# Side-chain replacements in a minibinder against an AIG2-like domain

## The starting design

The target is a gamma-glutamylcyclotransferase AIG2-like domain-containing protein from Methylacidiphilum.

Target sequence: MLYFAYGSNMDWNLMRRKCPSTRFFCRALLDRYKLVVARQSSLWKCGVFGVIPEEKSQVWGVIYEISPFELGKLDVSEEYDPLNPTPSCQRKECLVYKEGDNNYPLTVFSYFPEVSPNPPPLSIEYINKVISGAHYWHLPKNYIASLNRLLPQCPPPSREQKG

Starting binder: MLTPSEQSEVLAEIAILRNLLARLDASPYDPEEKRRMRKEWAAWLAELEREARENGLGEEIAQ

Here is the predicted structure of the unmutated complex.
Amino acid sequence: MLYFAYGSNMDWNLMRRKCPSTRFFCRALLDRYKLVVARQSSLWKCGVFGVIPEEKSQVWGVIYEISPFELGKLDVSEEYDPLNPTPSCQRKECLVYKEGDNNYPLTVFSYFPEVSPNPPPLSIEYINKVISGAHYWHLPKNYIASLNRLLPQCPPPSREQKG
Amino acid sequence: MLTPSEQSEVLAEIAILRNLLARLDASPYDPEEKRRMRKEWAAWLAELEREARENGLGEEIAQ
């Protein structure tokens, strides 16, 4: 199964700890979407990324090949509840472009959390995982620069800081 | 050995999986799908519980 990761699961150490059978497939572009802070994560205890439709924006990420036997681990990692009839996070197919090439469309799945009106901020720990993944997979420098511009706006967790 | 951040994550995942397993029977999935989901989640829950105990979190998961 081909999974498009654009958040903290781009961090290879984090991803292989969650899903040990995961294989890297390629870098990919989700066209006509904008990266936004979507909602509170109970796992990260901060705001986490999601995506919204936006004609002039793009989201870079990576495609992993996932074992079907590890889909449940991925669902929990993305806080997707398959038993909720109206889930606040959608797991669905989407179209991405291999290496950002419009001639190489791929149908993959990804997670689309609902965007809260006033989501809490990202944490430094969370955004560092995203940036670490972006660097590790050599995402475009201008995209990485856009992620780095978010760092000054990310307060640490107050007391119960994740290490 | 898990870092404090990883320990917090393992505890949160255990809680999520216990909640999913408790709700599975009442869900609209067919019996074959429920059997697959139960097997998968139960095996992973057992893995996480073992990992938690190995890291001194036995009291935290004794619920």
């Amino acid at each position: 199964m081909l999974y498009f990761a654009y958040g903290s699961n781009m961090d290879w150490n984090l991803m292989r700890r969650k899903c040990p059978s995961t294989r890297f497939f390629c870098r990919a572009l989700l066209d006509r979407y904008k990266l936004v802070v979507a909602r509170q994560s109970s796992l990260w205890k901060c705001g986490v990324f999601g995506v919204i439709p936006e004609e002039k924006s793009q989201v870079w990420g990576v495609i992993y090949e996932i074992s079907p036997f590890e889909l449940g681990k991925l669902d929990v990692s993305e806080e997707y509840d398959p038993l909720n009839p109206t889930p606040s996070c959608q797991r669905k197919e989407c179209l991405v472009y291999k290496e950002g090439d419009n001639n190489y469309p791929l149908t993959v799945f990804s997670y689309f959390p609902e965007v809260s009106p006033n989501p809490p901020p990202l944490s430094i720990e969370y955004i560092n995982k995203v940036i670490s993944g972006a660097h590790y997979w050599h995402l475009p420098k201008n995209y990485i620069a856009s992620l780095n511009r978010l760092l000054p706006q990310c307060p640490p967790p107050s007391r119960e800081q994740k290490g | 050995m898990l870092t404090p951040s990883e320990q917090s994550e393992v505890l949160a995942e255990i809680a999520i999986l216990r909640n999913l397993l408790a709700r599975l029977d009442a869900s609209p999935y067919d019996p074959e799908e429920k059997r697959r989901m139960r097997k998968e989640w139960a095996a992973w829950l057992a893995e996480l519980e073992r990992e938690a105990r190995e890291n001194g979190l036995g009291e935290e998961i004794a619920q």

All structures here are models, and all effects on binding are computed from them rather than measured.

The 63-residue binder meets the target with two helices and their connecting loop. On helix 1, Ser5 hydrogen-bonds to target Glu125, Glu9 pairs with target Arg17 and Lys18, Glu13 also pairs with that lysine, and Ile16 rests against target Leu43 and Val76. Binder Leu20, Arg23, Leu24, Tyr29, Met37 and Trp41 gather around the target loop Asp81–Pro82–Leu83. On helix 2, Trp44 lies against target Lys73 and Val76, while Glu47 and Glu51 pair with target Lys73 and Arg17, respectively.

Each mutant is compared with the reference, the best design so far. Its replacements are kept only if it becomes the new reference.

## L24I/Y29L

In the computational screen, L24I/Y29L is predicted to leave binding essentially unchanged. Binder Ile24 preserves the contact with target Leu83. Leu29, lacking a hydroxyl, loses the hydrogen bond to the target Pro82 backbone, which therefore seems dispensable here.

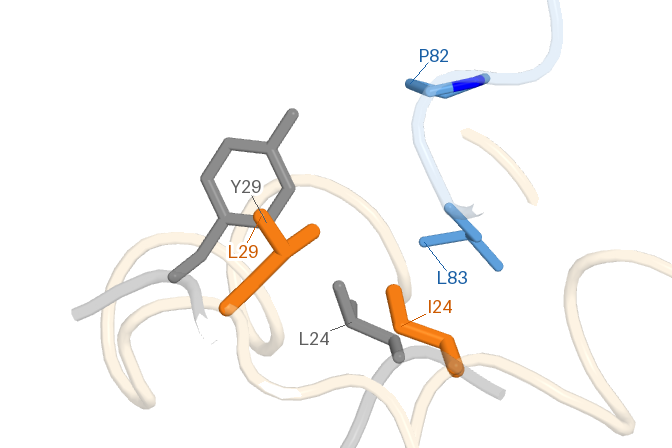
Y29L and L24I beside target Pro82 and Leu83, with old side chains gray, new ones orange and target residues blue. In every panel, a dashed line is a polar contact in that particular model; the text goes by what most predictions agree on, which may be fewer bonds.

## E9N/R23Y

With E9N/R23Y in place, predicted binding falls sharply. No reliable pose emerges. Both replacements remove helix 1 charges, which plausibly costs the salt bridges to target Arg17, Lys18 and Asp81.

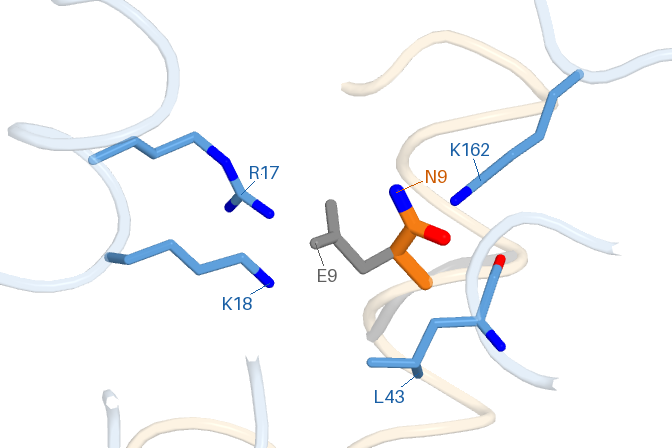
E9N, overlaid on the reference pose, near target Arg17, Lys18 and Leu43.

## E6Y/L17Y/M37Q

With E6Y/L17Y/M37Q applied, binding is presumably much reduced. The binder's placement becomes uncertain. Bulky tyrosines may crowd target Arg17 and Val76, and polar Gln37 may suit target Pro82 less well than methionine does.

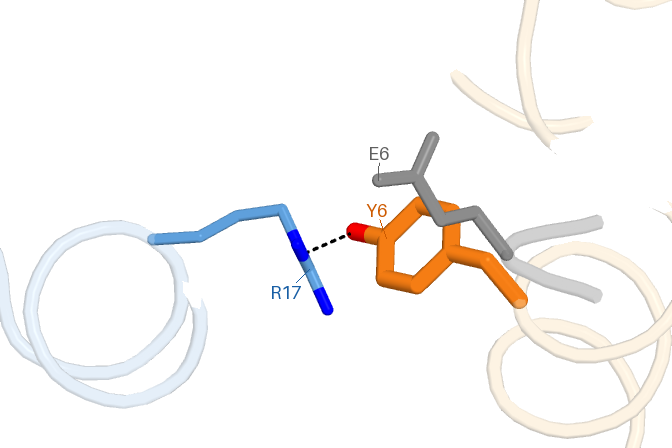
E6Y beside target Arg17.

## E13D/L17M/L24V

Checked in silico, E13D/L17M/L24V looks like a downgrade. On helix 1, the shorter Asp13 loses the salt bridge to target Lys18, and Val24 only grazes target Leu83. Met17 remains marginal at target Val76, so lost reach is a plausible cause.

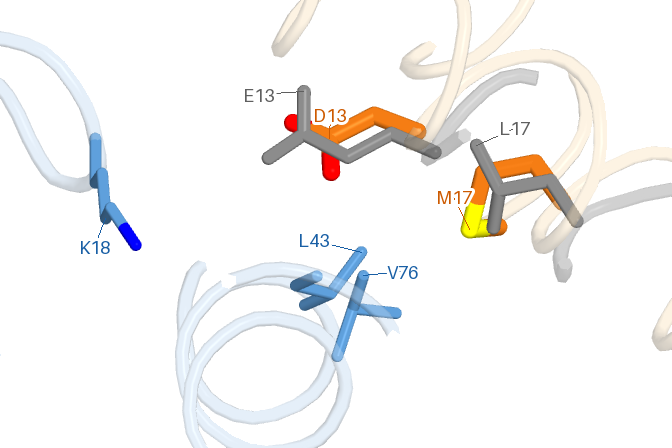
E13D and L17M near target Lys18, Leu43 and Val76.

## R23I/Y29I/W41L

According to the prediction, R23I/Y29I/W41L makes the binder far worse at holding the target. No dependable pose is found. Removing the charge facing target Asp81 and both rings against target Pro82 and Leu83 probably undermines the hold on that loop.

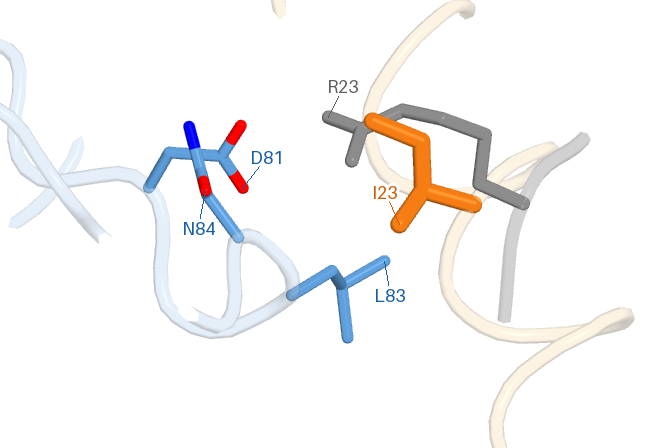
R23I, overlaid on the reference pose, near target Asp81 and Leu83.

## S5Y/W44Y

The screen predicts that S5Y/W44Y strengthens binding, and this mutant becomes the reference. Binder Tyr5 gives up the hydrogen bond to target Glu125 and merely brushes target Trp44. Binder Tyr44 stays against target Lys73 and Val76, and binder Leu17 now packs against that valine too. The smaller ring may let the helices settle closer, though neither replacement is tested alone.

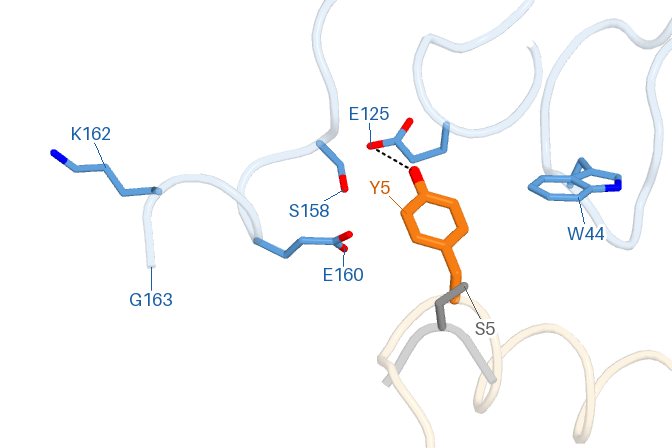
S5Y near target Trp44 and Glu125.

## E9W/V10M/L17M

With E9W/V10M/L17M in place, modelled binding falls. Binder Trp9 trades a salt bridge with target Arg17 for packing against target Leu43 and Trp44, and binder Glu40 gains contacts with target Phe69 and Gly72. These gains apparently do not compensate, as Met10 finds no steady partner and Met17 loosens the contact with target Val76.

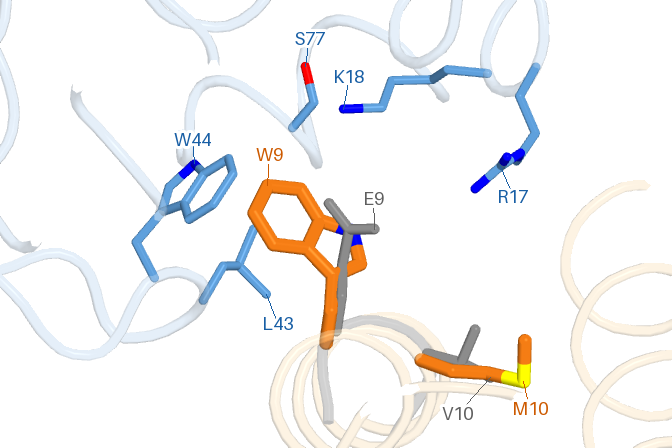
E9W and V10M near target Arg17, Leu43 and Trp44.

## L17M/S27M

With L17M/S27M applied, binding is expected to be greatly reduced. The model cannot place the binder with confidence. Flexible methionine may fit target Val76 less well than leucine, but the loop replacement near target Leu83 could equally be responsible.

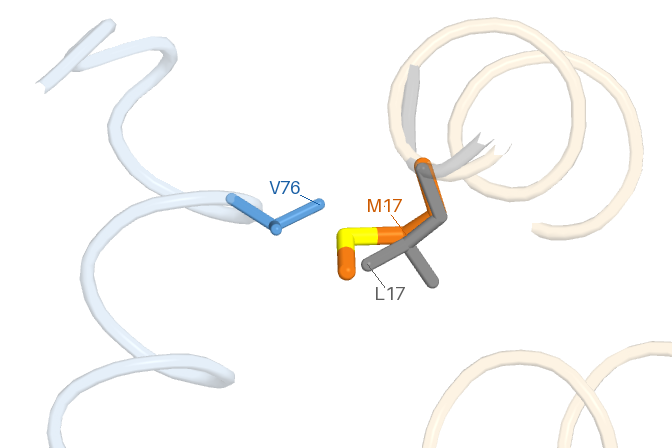
L17M, overlaid on the reference pose, beside target Val76.

## E6A/E40D/Y44A

In silico, E6A/E40D/Y44A appears to be a step down. Binder Ala6 no longer reaches target Arg17, and Asp40 only skims target Pro68 and Phe69. Binder Ala44 touches target Lys73 but loses Val76, suggesting that a ring is useful for spanning both.

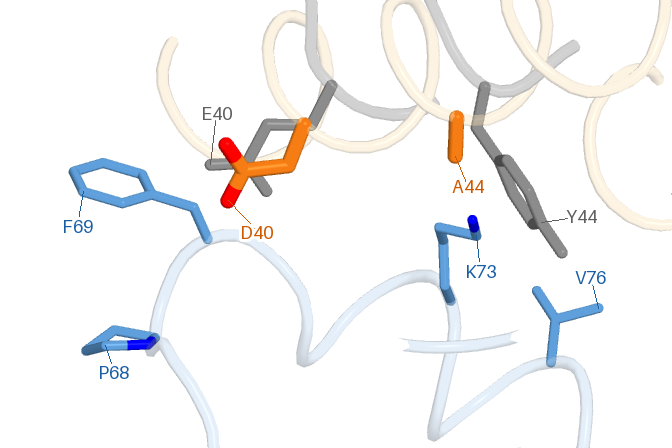
Y44A and E40D near target Pro68, Phe69, Lys73 and Val76.

## E9D/Y29F/E47P

E9D/Y29F/E47P is predicted to leave the binder much worse at holding the target. Binder Asp9 switches from target Arg17 to Lys18, and Phe29 loses the hydrogen bond to target Pro82, a loss tolerated earlier. Pro47 is the likelier culprit, since it removes the salt bridge to target Lys73 and may distort helix 2.

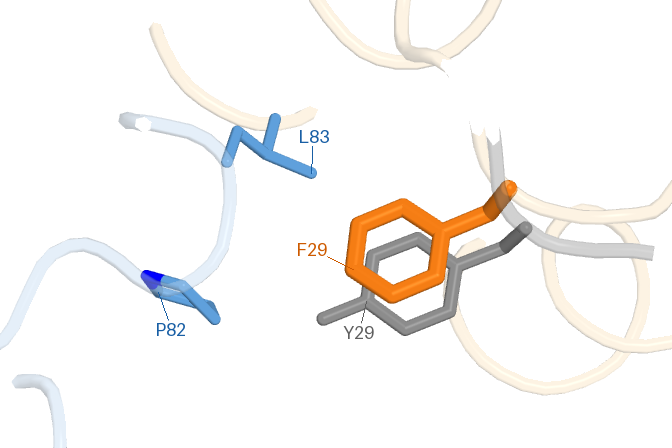
Y29F beside target Pro82 and Leu83.

## R23D/Y44Q

In the screen, R23D/Y44Q is predicted to weaken binding greatly. The pose is unresolved. Binder Asp23 would face target Asp81 with a like charge, while Gln44 offers no ring to target Lys73 and Val76.

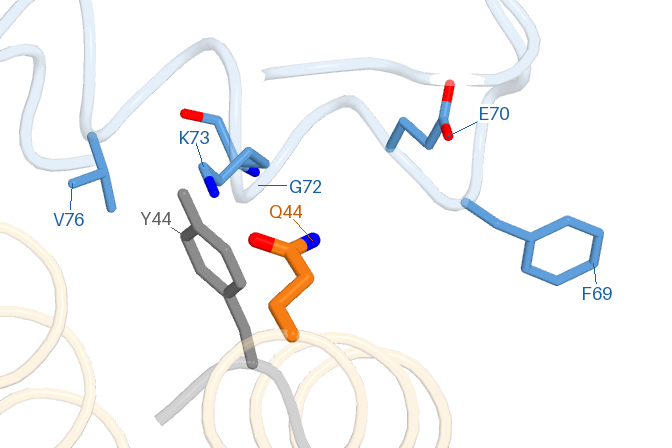
Y44Q near target Lys73 and Val76.

## L2F/R23H/L24I

With L2F/R23H/L24I in place, computed binding drops steeply. Binder Phe2 remains peripheral, and Ile24 gains packing against target Leu83. However, His23, shorter than arginine and mostly uncharged, loses target Asp81, and binder Glu51 parts from target Arg17. These broken salt bridges probably outweigh the gain.

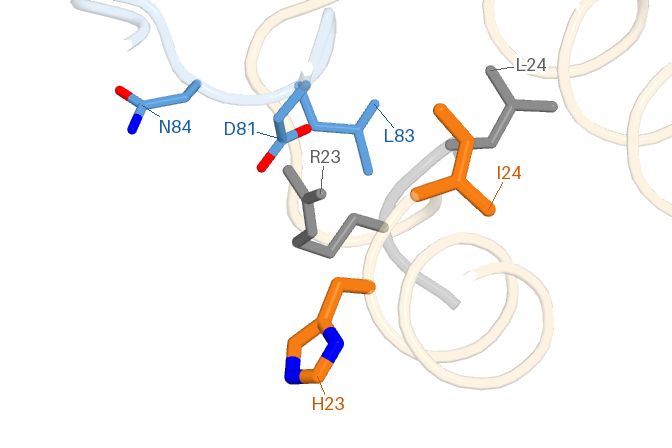
R23H and L24I near target Asp81 and Leu83.

## Y5S/E13K/E40Q

With Y5S/E13K/E40Q applied, binding is presumably enhanced, making this mutant the reference. Binder Lys13 extends along target Leu43, Val76 and Ser77, where glutamate packed only against the valine; its long hydrocarbon stem may suit this patch. On helix 2, Gln40 packs against target Phe69 and hydrogen-bonds to the Pro68 backbone. Restored Ser5 sits near target Glu125, while binder Glu9 loses its salt bridge to target Arg17.

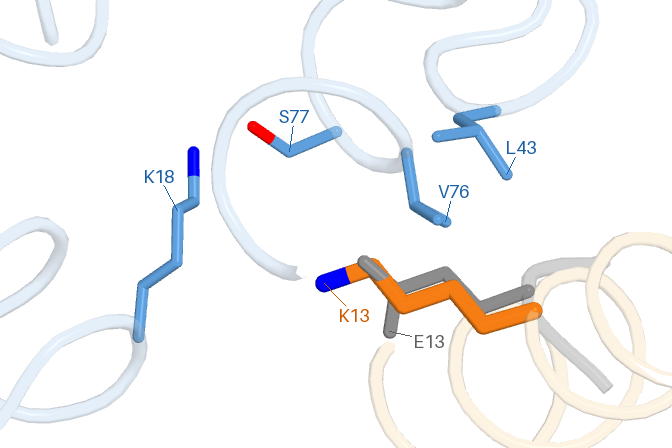
E13K near target Leu43, Val76 and Ser77.

## E6M/L17V/L24I

Checked in silico, E6M/L17V/L24I makes little difference. Binder Met6 and Ile24 gain packing against target Arg17 and Leu83, respectively, while Val17 maintains contact with target Val76. The contacts do not explain why no benefit follows.

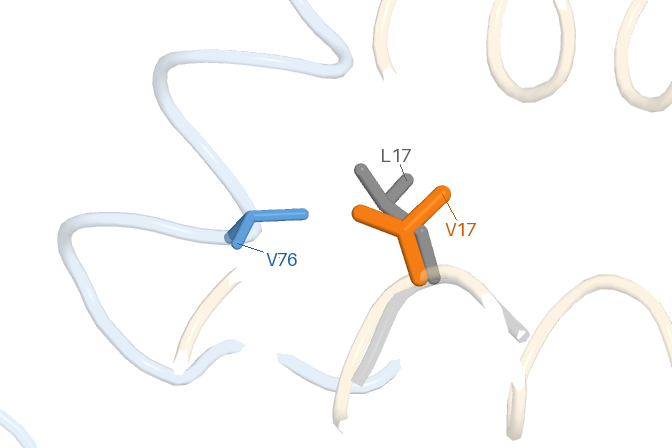
L17V beside target Val76.

## E9K/A12I/Q40L

According to the prediction, E9K/A12I/Q40L makes the binder better at holding the target, and it becomes the reference. Where binder Glu9 had no steady partner, Lys9 lies along target Leu43 and Trp44 and pairs with Glu125, to which binder Ser5 again hydrogen-bonds. Ile12 packs against target Leu43, which alanine hardly reached. Leu40 gives up the backbone hydrogen bond but keeps target Phe69. Binder Lys13 loses target Ser77 and binder Met37 loses target Pro82, yet the better match of charge and nonpolar surface seems to prevail.

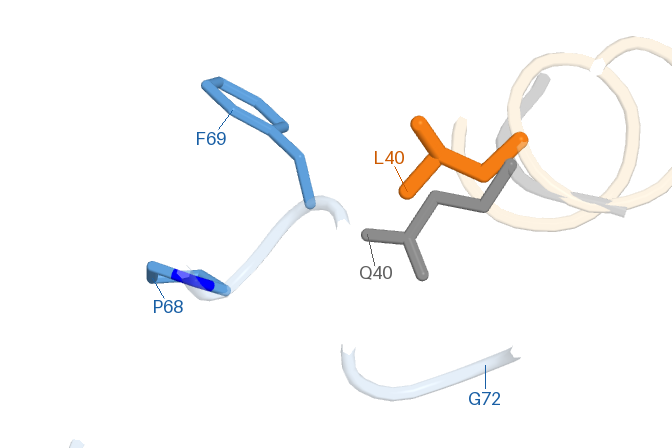
Q40L near target Pro68, Phe69 and Gly72.

## L24I/L40K/W41R

The screen predicts much weaker binding for L24I/L40K/W41R. Binder Ile24 changes little, and Lys40 still contacts target Phe69. Arg41 loses the tryptophan's packing against target Pro82 and Leu83, and binder Tyr29 loses its hydrogen bond. Swapping a broad ring for a charge probably suits this nonpolar patch poorly.

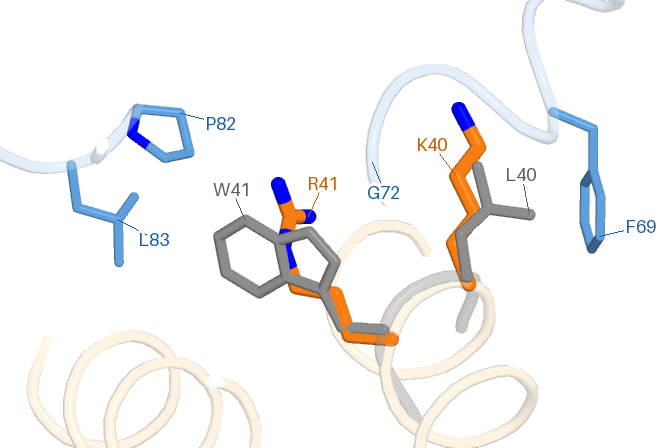
W41R and L40K near target Phe69, Pro82 and Leu83.

## K9Y/R23K

With K9Y/R23K in place, predicted binding declines. Binder Lys23 retains the contacts with target Asp81 and Leu83. Tyr9 still covers target Leu43 and Trp44 but forfeits the salt bridge to Glu125, the more evident explanation.

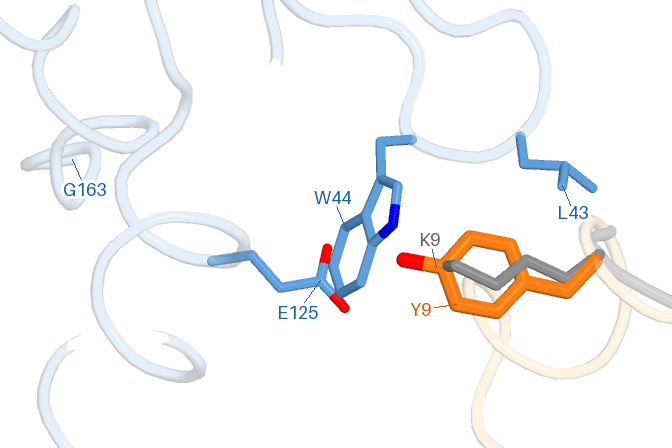
K9Y near target Leu43, Trp44 and Glu125.

## K9I/L24W/Y44E

With K9I/L24W/Y44E applied, binding is presumably far weaker. No convincing pose remains. Binder Ile9 cannot pair with target Glu125, Trp24 may crowd target Leu83, and Glu44 substitutes a charge for the ring against target Val76.

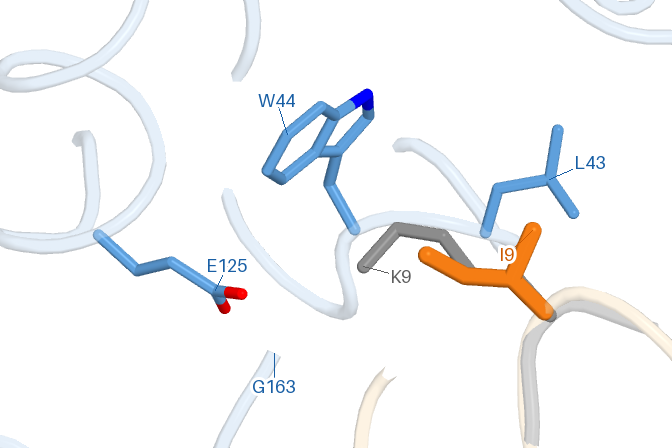
K9I, overlaid on the reference pose, near target Leu43, Trp44 and Glu125.

## What the predictions favor

The best design is the E9K/A12I/Q40L mutant, which differs from the start by E9K/A12I/E13K/E40L/W44Y. It is predicted to bind far better than the start, through a confidently modelled interface.

Final binder: MLTPSEQSKVLIKIAILRNLLARLDASPYDPEEKRRMRKLWAAYLAELEREARENGLGEEIAQ

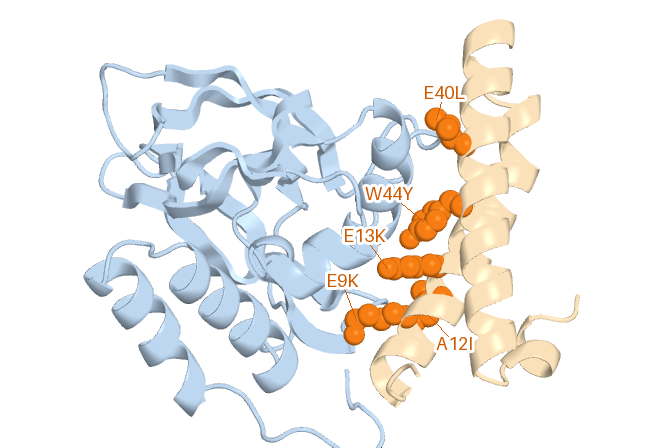
The final complex, with the target pale blue, the binder pale orange and side chains differing from the start as orange spheres.

Because replacements always come in groups, preferences at single positions remain inferences. On binder helix 1, the predictions favor long or nonpolar side chains over target Leu43, Trp44 and Val76: Lys9, Ile12, Lys13, Ile16 and Leu17. Lys9 also supplies a positive charge for target Glu125, supported by Ser5. On helix 2, they favor an aromatic at position 44 across target Lys73 and Val76, and an uncharged side chain such as Leu40 against target Phe69.

The target's Asp81–Leu83 loop appears to want a long cation at binder position 23 and nonpolar cover from Leu20, Tyr29 and especially Trp41. Binder Glu6, Glu47 and Glu51 complement target Arg17 and Lys73. Modest aliphatic changes at binder positions 17, 24 and 29 can be tolerated, although every mutant with Met17 fares worse. The predictions argue against removing the charge at 23, losing the rings at 41 or 44, and placing proline within helix 2.